# Interface chemistry of an antibody Fv against a PC4 C-terminal domain protein

A site that mixes methionine and phenylalanine side chains with acids, lysines and a glycine-rich turn poses a chemical problem: a binder must cover the nonpolar surface while satisfying the polar groups beside it. Here that site belonged to a transcriptional coactivator p15 (PC4) C-terminal domain-containing protein from Protostomia.

Target sequence: MMFELGKMRFVCVRSFKGKTFIDIREYYNDKGSGQMKPGKKGISLSIDQYEQFKCILDSIDKKINTV

Starting antibody Fv: VH: DVQLVESGGGLVQPGGSRKLSCAASGFTSINSREHWVRQAPEKGLEWVAYIFVLDGDTYYADTVKGRFTISRDNPKNTLFLQMTSLRSEDTAMYYCARVDFASYELLAILDVWGAGTTVTVSS VL: DIQLTQSPASLAVSLGQRVTISCRASESLSDEGTDLLQWYQQKPGQPPKLLIYAASNLHSGVPARFSGSGSGTDFSLNIHPVEEDDIAMYFCQQTRKLPWTFGGGTKLEIK

In silico complex, binder last:
């Protein structure tokens, strides 16, 4: 399941060996195939890390307003 | 809902030029990629070119490279195909089509197609 | 370039029958476990309409009587039961390697 963040960046929810990961990553167009491939810029979050990220969103929003 | 409408087809002499347009209605993602695909009466479907909405990156089939130019007016949400040095084998119905990567788990799938516009190259 | 060979070129069947259309690729269409082959339906005077993507995934809004199968180089589109609305041309398409290519088409008629 893929969600757009813009500028060739996507959020992917994947399962691997019974564990769910949230991958946030830049993609590139492979000119040989014309298919999208994952780039080197990105991060995979465990469910626990994703929950912690949700918990800090308000703090991030406040910091955005002060920069 | 996205709709694609081609225009600009018609009769043209060999060696001539023609510019096709494809107007898109509805939402267009900056990650979208738009394609031209043509269909000759007895040759079937042939992929022609693509352009990325975001950065204007392009790719062409060898059969048209150097003669056709794909471009886009992003504010007007309109795709173009400038054709030059036209030959009889370029006679076809020309379709614009769109890929929206998020809908297909980043697979490049031609999902939305226009109704097509016909180019006939005849002496 | 990857060549796609469809068979048969045409067929006529009775309503309610099963149709199987074959598409064979000149090289594997598999990329990291995904078979990059689509099926399209095209009725006279209309653009192609997506039926199946990545070999076996039914596109949203397509009736369940359509199904796709196969892997690697050998793929099939199955229609069961055939209905009058299915009179059309059917094309396979690969997106494994540029230039993207299409099969020559299969014409389906009702007896």

All structures and outcomes described here were model predictions, and none was measured experimentally. Numbering ran sequentially along each chain, without an antibody numbering scheme. Each mutant was built on and compared with the running best, initially the starting design.

## The light chain and the target's glycine-rich turn

The first mutant combined heavy-chain Leu54Ile/Ser103Lys with light-chain Leu98Phe. Leu54 had touched target Lys7, Ser103 had no stable partner, and Leu98 had lain along target Gly32, Ser33 and Gly34. The modeled complex suggested essentially unchanged binding. The new residues reproduced the old contacts, including a backbone hydrogen bond to target Gly32, which probably explained the tolerance.

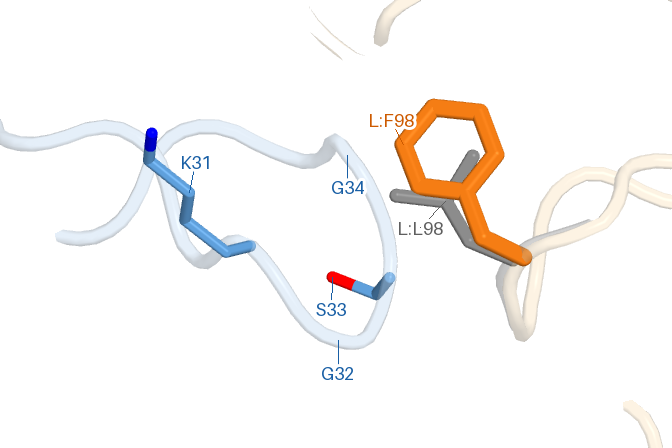
Light-chain Leu98Phe beside target Lys31 to Gly34, with the old side chain gray, the new one orange and target residues blue. Each close-up shows one of several predicted models, with close polar atoms joined by dashes; the text goes by what most predictions agree on, which may be fewer bonds.

In light-chain Ser30Asp/Thr95Asn, the serine had lacked a steady contact, while the threonine had hydrogen-bonded to target Gln35 through both backbone and side chain. The binder was predicted to end up binding about as well as before. Asn95 kept only the backbone bond, suggesting that the hydroxyl was dispensable.

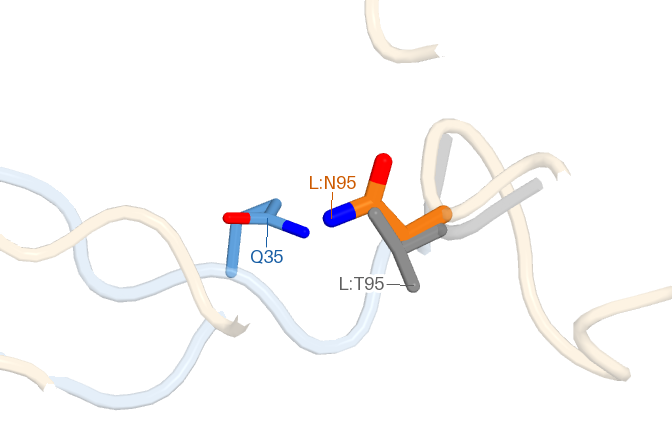
Light-chain Thr95Asn beside target Gln35.

Heavy-chain Ser29Thr with light-chain Arg96Asp altered a hydrogen-bond partner of target Glu4 and an arginine grazing target Ser33. The prediction marked this mutant as a worse binder. It could not be placed reliably, so contacts offered no explanation.

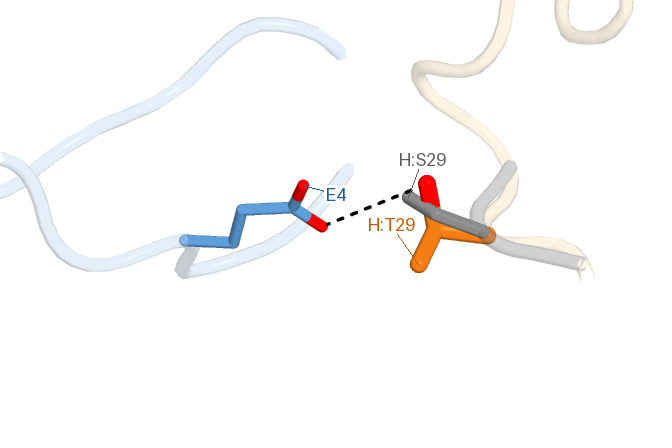
Heavy-chain Ser29Thr beside target Glu4.

## The heavy-chain loops over the nonpolar patch

Heavy-chain Phe52Asn/Phe101Trp came with light-chain Trp100Gln. Phe52 had rested on target Met8 and Asn29, Phe101 on target Met36, and Trp100 against target Ser33 and Gly34. Modeling suggested much looser binding and gave no trustworthy pose. Lost aromatic surface or crowding by the new tryptophan could have contributed.

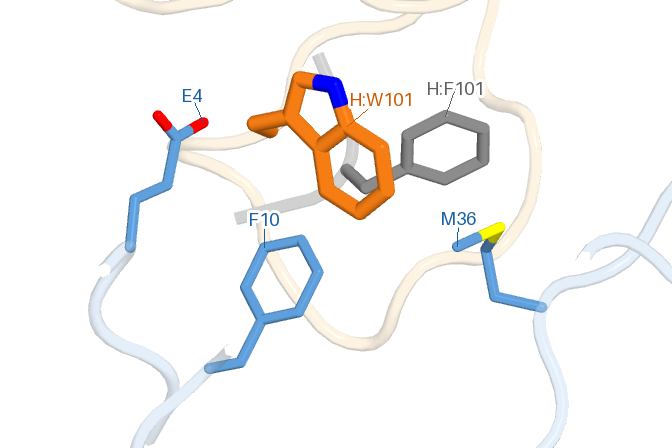
Heavy-chain Phe101Trp, laid onto the earlier pose, near target Glu4, Phe10 and Met36.

In heavy-chain Ile30Thr/Asn31Thr/Glu105Gly, Ile30 had covered target Gly6 and Lys7, Asn31 had engaged target Met8 and Phe10, and Glu105 had brushed the target's N-terminus. Predicted binding ended up about the same. A new hydrogen bond from Thr31 to target Glu4 may have offset the contacts lost along the target's loop.

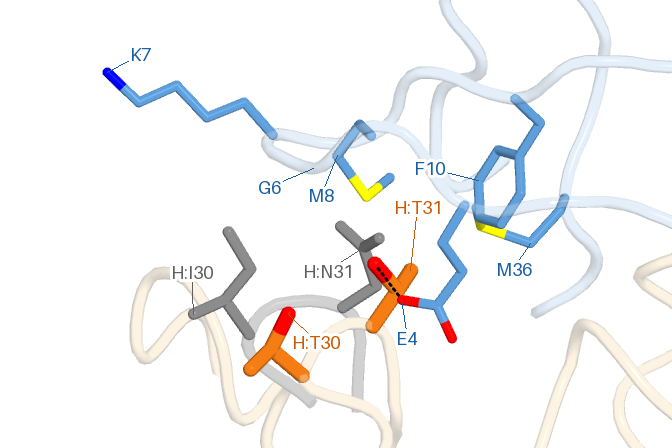
Heavy-chain Ile30Thr/Asn31Thr near target Glu4, Gly6, Lys7, Met8 and Phe10.

Heavy-chain Leu54Ile/Ser103Lys/Leu106Gly repeated two earlier replacements and removed a leucine lying against target Met2, Phe10 and Tyr27. The computation favored this mutant, which became the running best. Gly106 formed a backbone hydrogen bond with target Met36, heavy-chain Ala102 formed one with target Met2, and heavy-chain Asn31 reached the backbone of target Gly6. Because the other replacements had appeared in a neutral mutant, glycine was the likeliest cause, perhaps by letting the main chains approach.

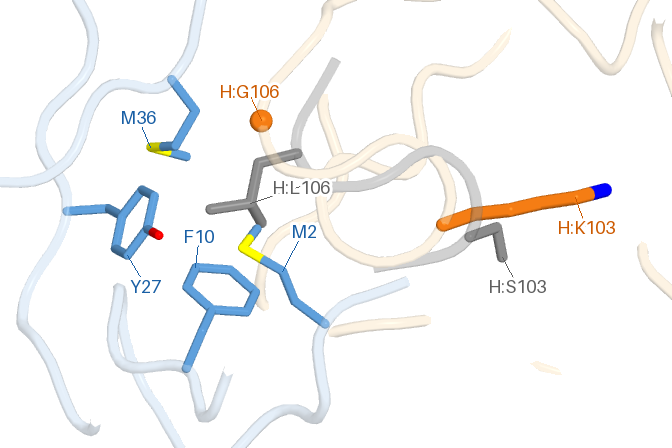
Heavy-chain Ser103Lys/Leu106Gly with target Met2, Phe10, Tyr27 and Met36.

Heavy-chain Asp100Glu/Phe101Ser/Ala102Ser changed an acid near target Glu4, the ring on target Met36, and an alanine against target Met2, Glu4 and Phe10. The model suggested looser binding. Glu100 still faced a like charge, and Ser102 kept its backbone bond but lost packing against target Met2 and Phe10. Serines probably suited this nonpolar patch less well.

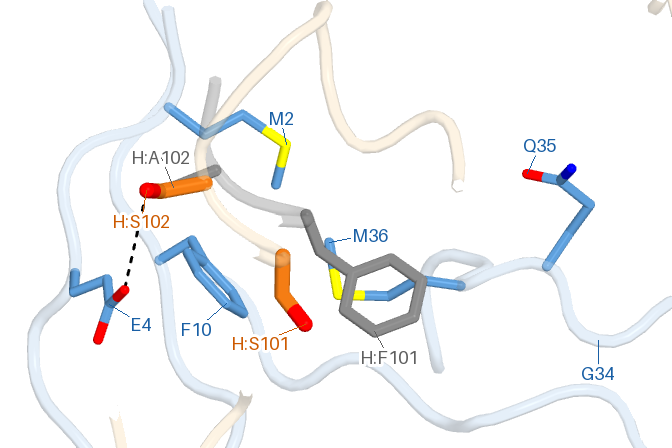
Heavy-chain Phe101Ser/Ala102Ser near target Met2, Glu4, Phe10 and Met36.

## The segment from target Lys31 to Gln35

Heavy-chain Asp57Ser/Ala108Lys accompanied light-chain Leu98Val. Asp57 had formed a salt bridge with target Lys31, the Ala108 backbone had bonded to target Gln35, and Leu98 had covered the turn. The binder was predicted to end up binding far worse, with no dependable pose. Removing an acid and adding a base near a lysine-bearing segment was plausibly unfavorable.

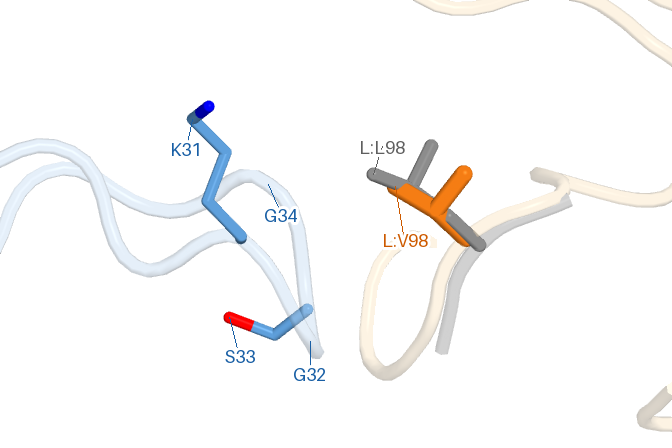
Light-chain Leu98Val, laid onto the earlier pose, beside target Lys31 to Gly34.

Light-chain Thr95Asn/Leu98Phe revisited the residues contacting target Gln35 and the turn. The prediction indicated better binding, and both replacements joined the running best. Their own contacts were unchanged, while heavy-chain Tyr50 lost its bond to target Asn29, leaving the gain unexplained. Each had appeared in a neutral mutant, so their effect may have depended on their pairing or on the altered heavy chain.

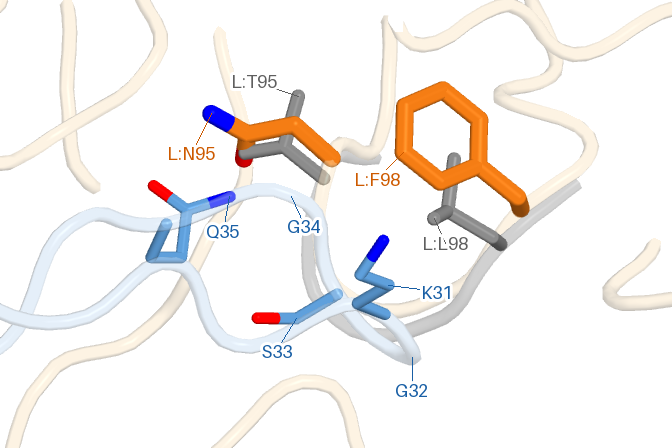
Light-chain Thr95Asn/Leu98Phe beside target Lys31 to Gln35.

## CDR-H3 and the surrounding charges

Heavy-chain Ala102Val/Leu107Arg came with light-chain Asn95His. Ala102 had sat against target Met2 and Phe10, while Leu107 had grazed target Gln35 and the Asn95 backbone had bonded to it. The modeled complex suggested much looser binding. Val102 and His95 added contacts, but heavy-chain Ile30 and Asn31 lost theirs with target Gly6, hinting that added bulk displaced the neighboring loop.

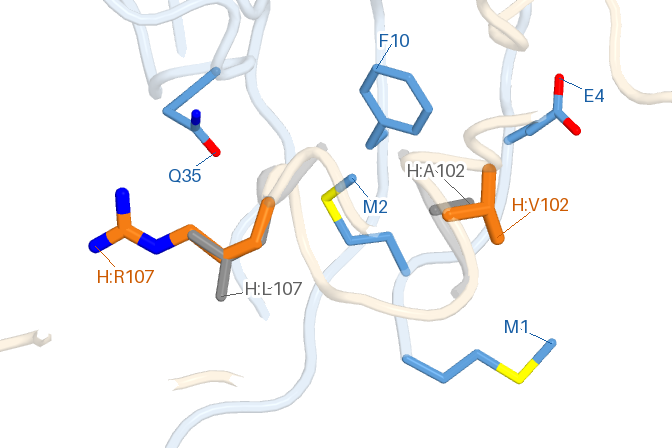
Heavy-chain Ala102Val/Leu107Arg near target Met2, Glu4, Phe10 and Gln35.

Heavy-chain Ala102Val was next paired with light-chain Glu32Tyr, which replaced a salt-bridge partner of target Lys37. Predicted binding ended up far worse. Tyr32 only brushed the lysine, Val102 lacked the backbone bond to target Met2, and heavy-chain Asn31 again lost target Gly6. Valine's branching was a shared suspect, although it was never tested alone.

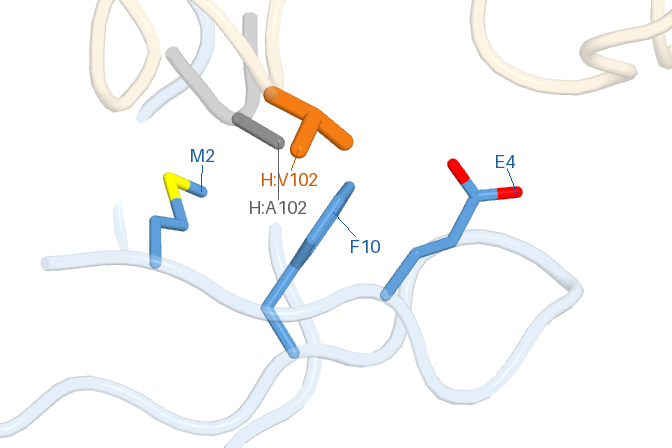
Heavy-chain Ala102Val near target Met2, Glu4 and Phe10.

Heavy-chain Asn31Asp accompanied light-chain Asp31Gln/Arg96Lys. The asparagine had hydrogen-bonded to target Glu4 and the backbone of target Gly6 and Met8, the aspartate had paired with target Lys37, and the arginine had skimmed the turn. The computation marked this as a far worse binder. Heavy-chain Asp31 lost those hydrogen bonds and faced target Glu4 with a like charge, while light-chain Gln31 reduced the salt bridge to a hydrogen bond. Both changes probably spoiled the charge match.

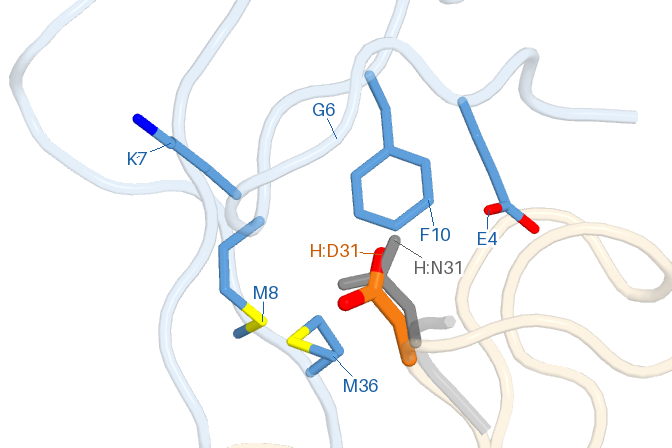
Heavy-chain Asn31Asp near target Glu4, Gly6, Met8 and Phe10.

Heavy-chain Phe101His/Gly106Ala/Leu107Phe changed the ring and glycine that engaged target Met36, along with the leucine near target Gln35. Modeling suggested much looser binding. His101 had no lasting contact, and Ala106 touched target Met2 but lost the bond to target Met36. A new backbone bond from Phe107 to target Gln35 apparently could not compensate for releasing that methionine.

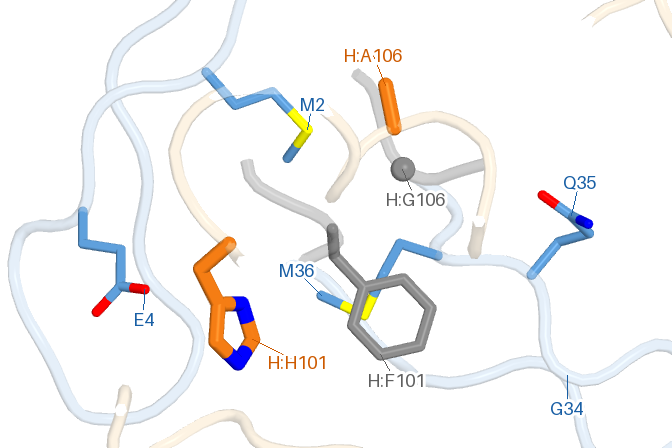
Heavy-chain Phe101His/Gly106Ala near target Met2, Gln35 and Met36.

## The rim, CDR-H2 and CDR-L3

In heavy-chain Arg33Asn/Tyr50Met/Glu105Gln, Arg33 had bonded to the backbone of target Gly34, Tyr50 no longer had a steady partner, and Glu105 had contacted target Met1 and Met2. The binder was predicted to end up binding better, and all three replacements were carried forward. Asn33 kept its bond, Gln105 stayed against the methionines without the former hydrogen bond to target Met1, and heavy-chain Phe52 and Ala108 gained packing against target Asn29 and Gln35, respectively. Smaller or neutral side chains may have eased the fit, but none could be credited individually.

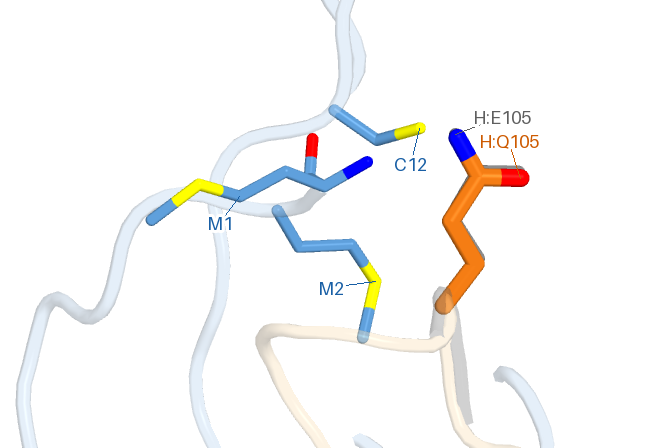
Heavy-chain Glu105Gln near target Met1, Met2 and Cys12.

Heavy-chain Ser29Tyr/Phe52Leu came with light-chain Leu36Tyr. Ser29 had bonded to target Glu4, Phe52 had spanned target Met8, Asn29 and Met36, and Leu36 had touched target Gln35. The prediction indicated far worse binding. Tyr29 lost the hydrogen bond, Leu52 reached neither methionine, and light-chain Glu32 lost its salt bridge; any of these could have mattered.

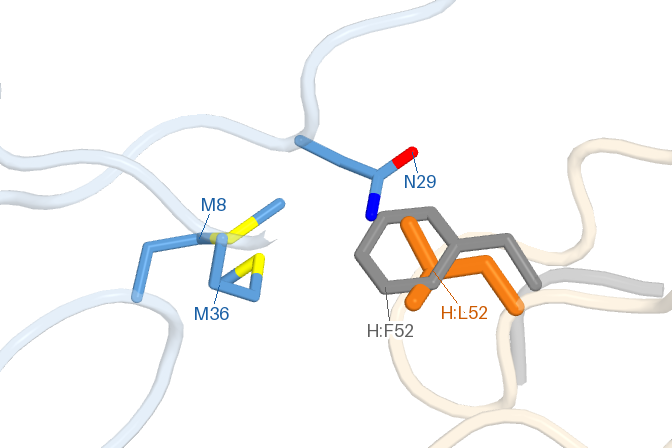
Heavy-chain Phe52Leu near target Met8, Asn29 and Met36.

Heavy-chain Val53Ile/Leu110Met changed residues without persistent target contacts. The modeled complex suggested no real change in binding, and the running best was retained. Neither new residue engaged the target, which probably accounted for this.

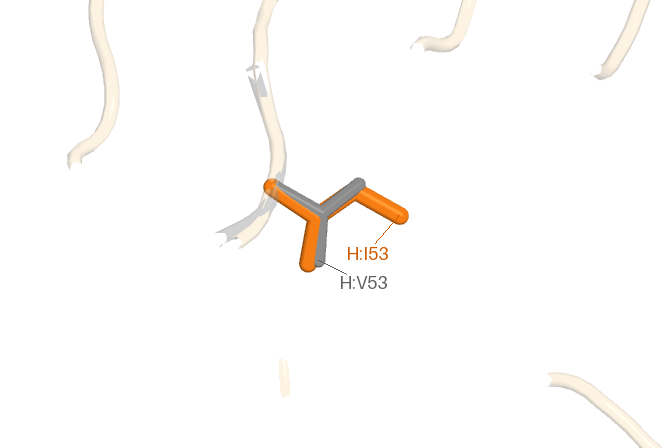
Heavy-chain Val53Ile, with no target residue close enough to draw.

Heavy-chain Ile54Leu with light-chain Asn95Ser/Phe98Leu altered contacts with target Lys7 and Met8, target Gln35, and the turn, respectively. Predicted binding ended up far worse. Ser95 added a hydrogen bond, but Leu98 no longer lay against target Gly32, and heavy-chain Phe52 left target Met36. Lost packing seemed to outweigh the polar gain.

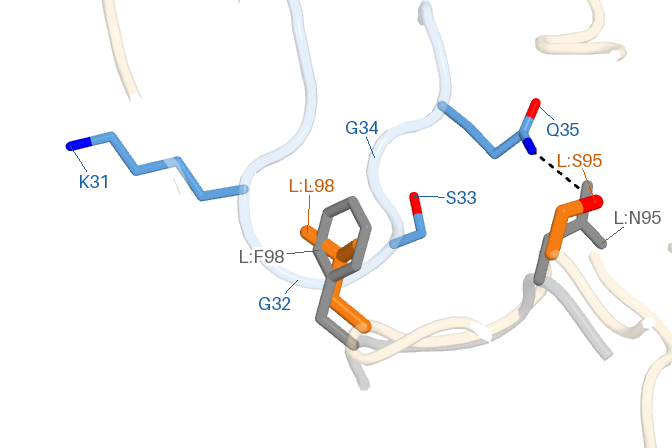
Light-chain Asn95Ser/Phe98Leu beside target Lys31 to Gln35.

Heavy-chain Asp55Tyr with light-chain Phe98Leu changed an acid lightly touching target Lys31 and the same ring over the turn. The computation marked this mutant as binding far worse. The same packing against target Gly32 and Met36 disappeared, as did salt bridges from heavy-chain Asp57 and light-chain Glu32. The recurrence suggested that Phe98 helped seat this version of the binder, although its reversal was never isolated.

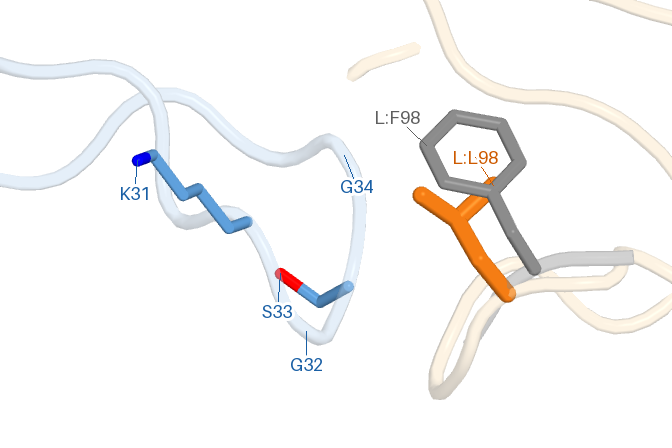
Light-chain Phe98Leu beside target Lys31 to Gly34.

## The interface as a whole

The overall best design carried heavy-chain Arg33Asn/Tyr50Met/Leu54Ile/Ser103Lys/Glu105Gln/Leu106Gly and light-chain Thr95Asn/Leu98Phe. It was predicted to bind far better than the start, with moderate confidence in the modeled interface.

Final design: VH: DVQLVESGGGLVQPGGSRKLSCAASGFTSINSNEHWVRQAPEKGLEWVAMIFVIDGDTYYADTVKGRFTISRDNPKNTLFLQMTSLRSEDTAMYYCARVDFAKYQGLAILDVWGAGTTVTVSS VL: DIQLTQSPASLAVSLGQRVTISCRASESLSDEGTDLLQWYQQKPGQPPKLLIYAASNLHSGVPARFSGSGSGTDFSLNIHPVEEDDIAMYFCQQNRKFPWTFGGGTKLEIK

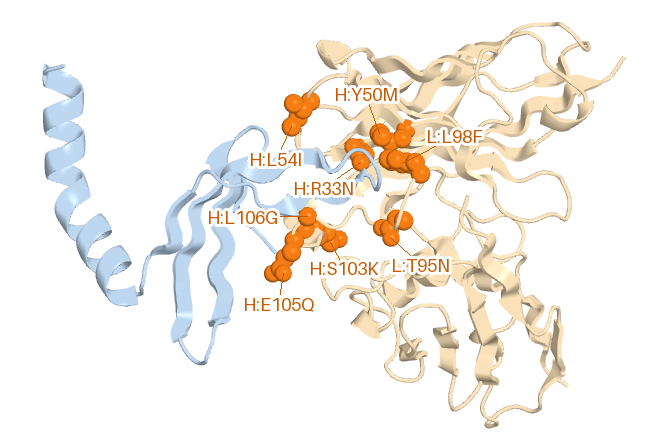
The final complex, with the target pale blue, the binder pale orange and side chains that differ from the start as orange spheres.

The predictions favored a binder that met this target backbone to backbone, with small residues at heavy-chain 102 and 106 pairing with target Met2 and Met36. They favored phenylalanine at heavy-chain 52 and 101 around target Met36 and, in the later designs, at light-chain 98 over the turn. Small, neutral hydrogen-bond donors at heavy-chain 29 and 31 suited target Glu4, while acids at heavy-chain 57 and light-chain 31 and 32 suited target Lys31 and Lys37. Since replacements came in groups, these preferences remained inferences. The predictions disfavored mutants that enlarged heavy-chain 102 or 106, put an acid at heavy-chain 31, gave up those phenylalanines, or removed the salt bridges to the target's lysines.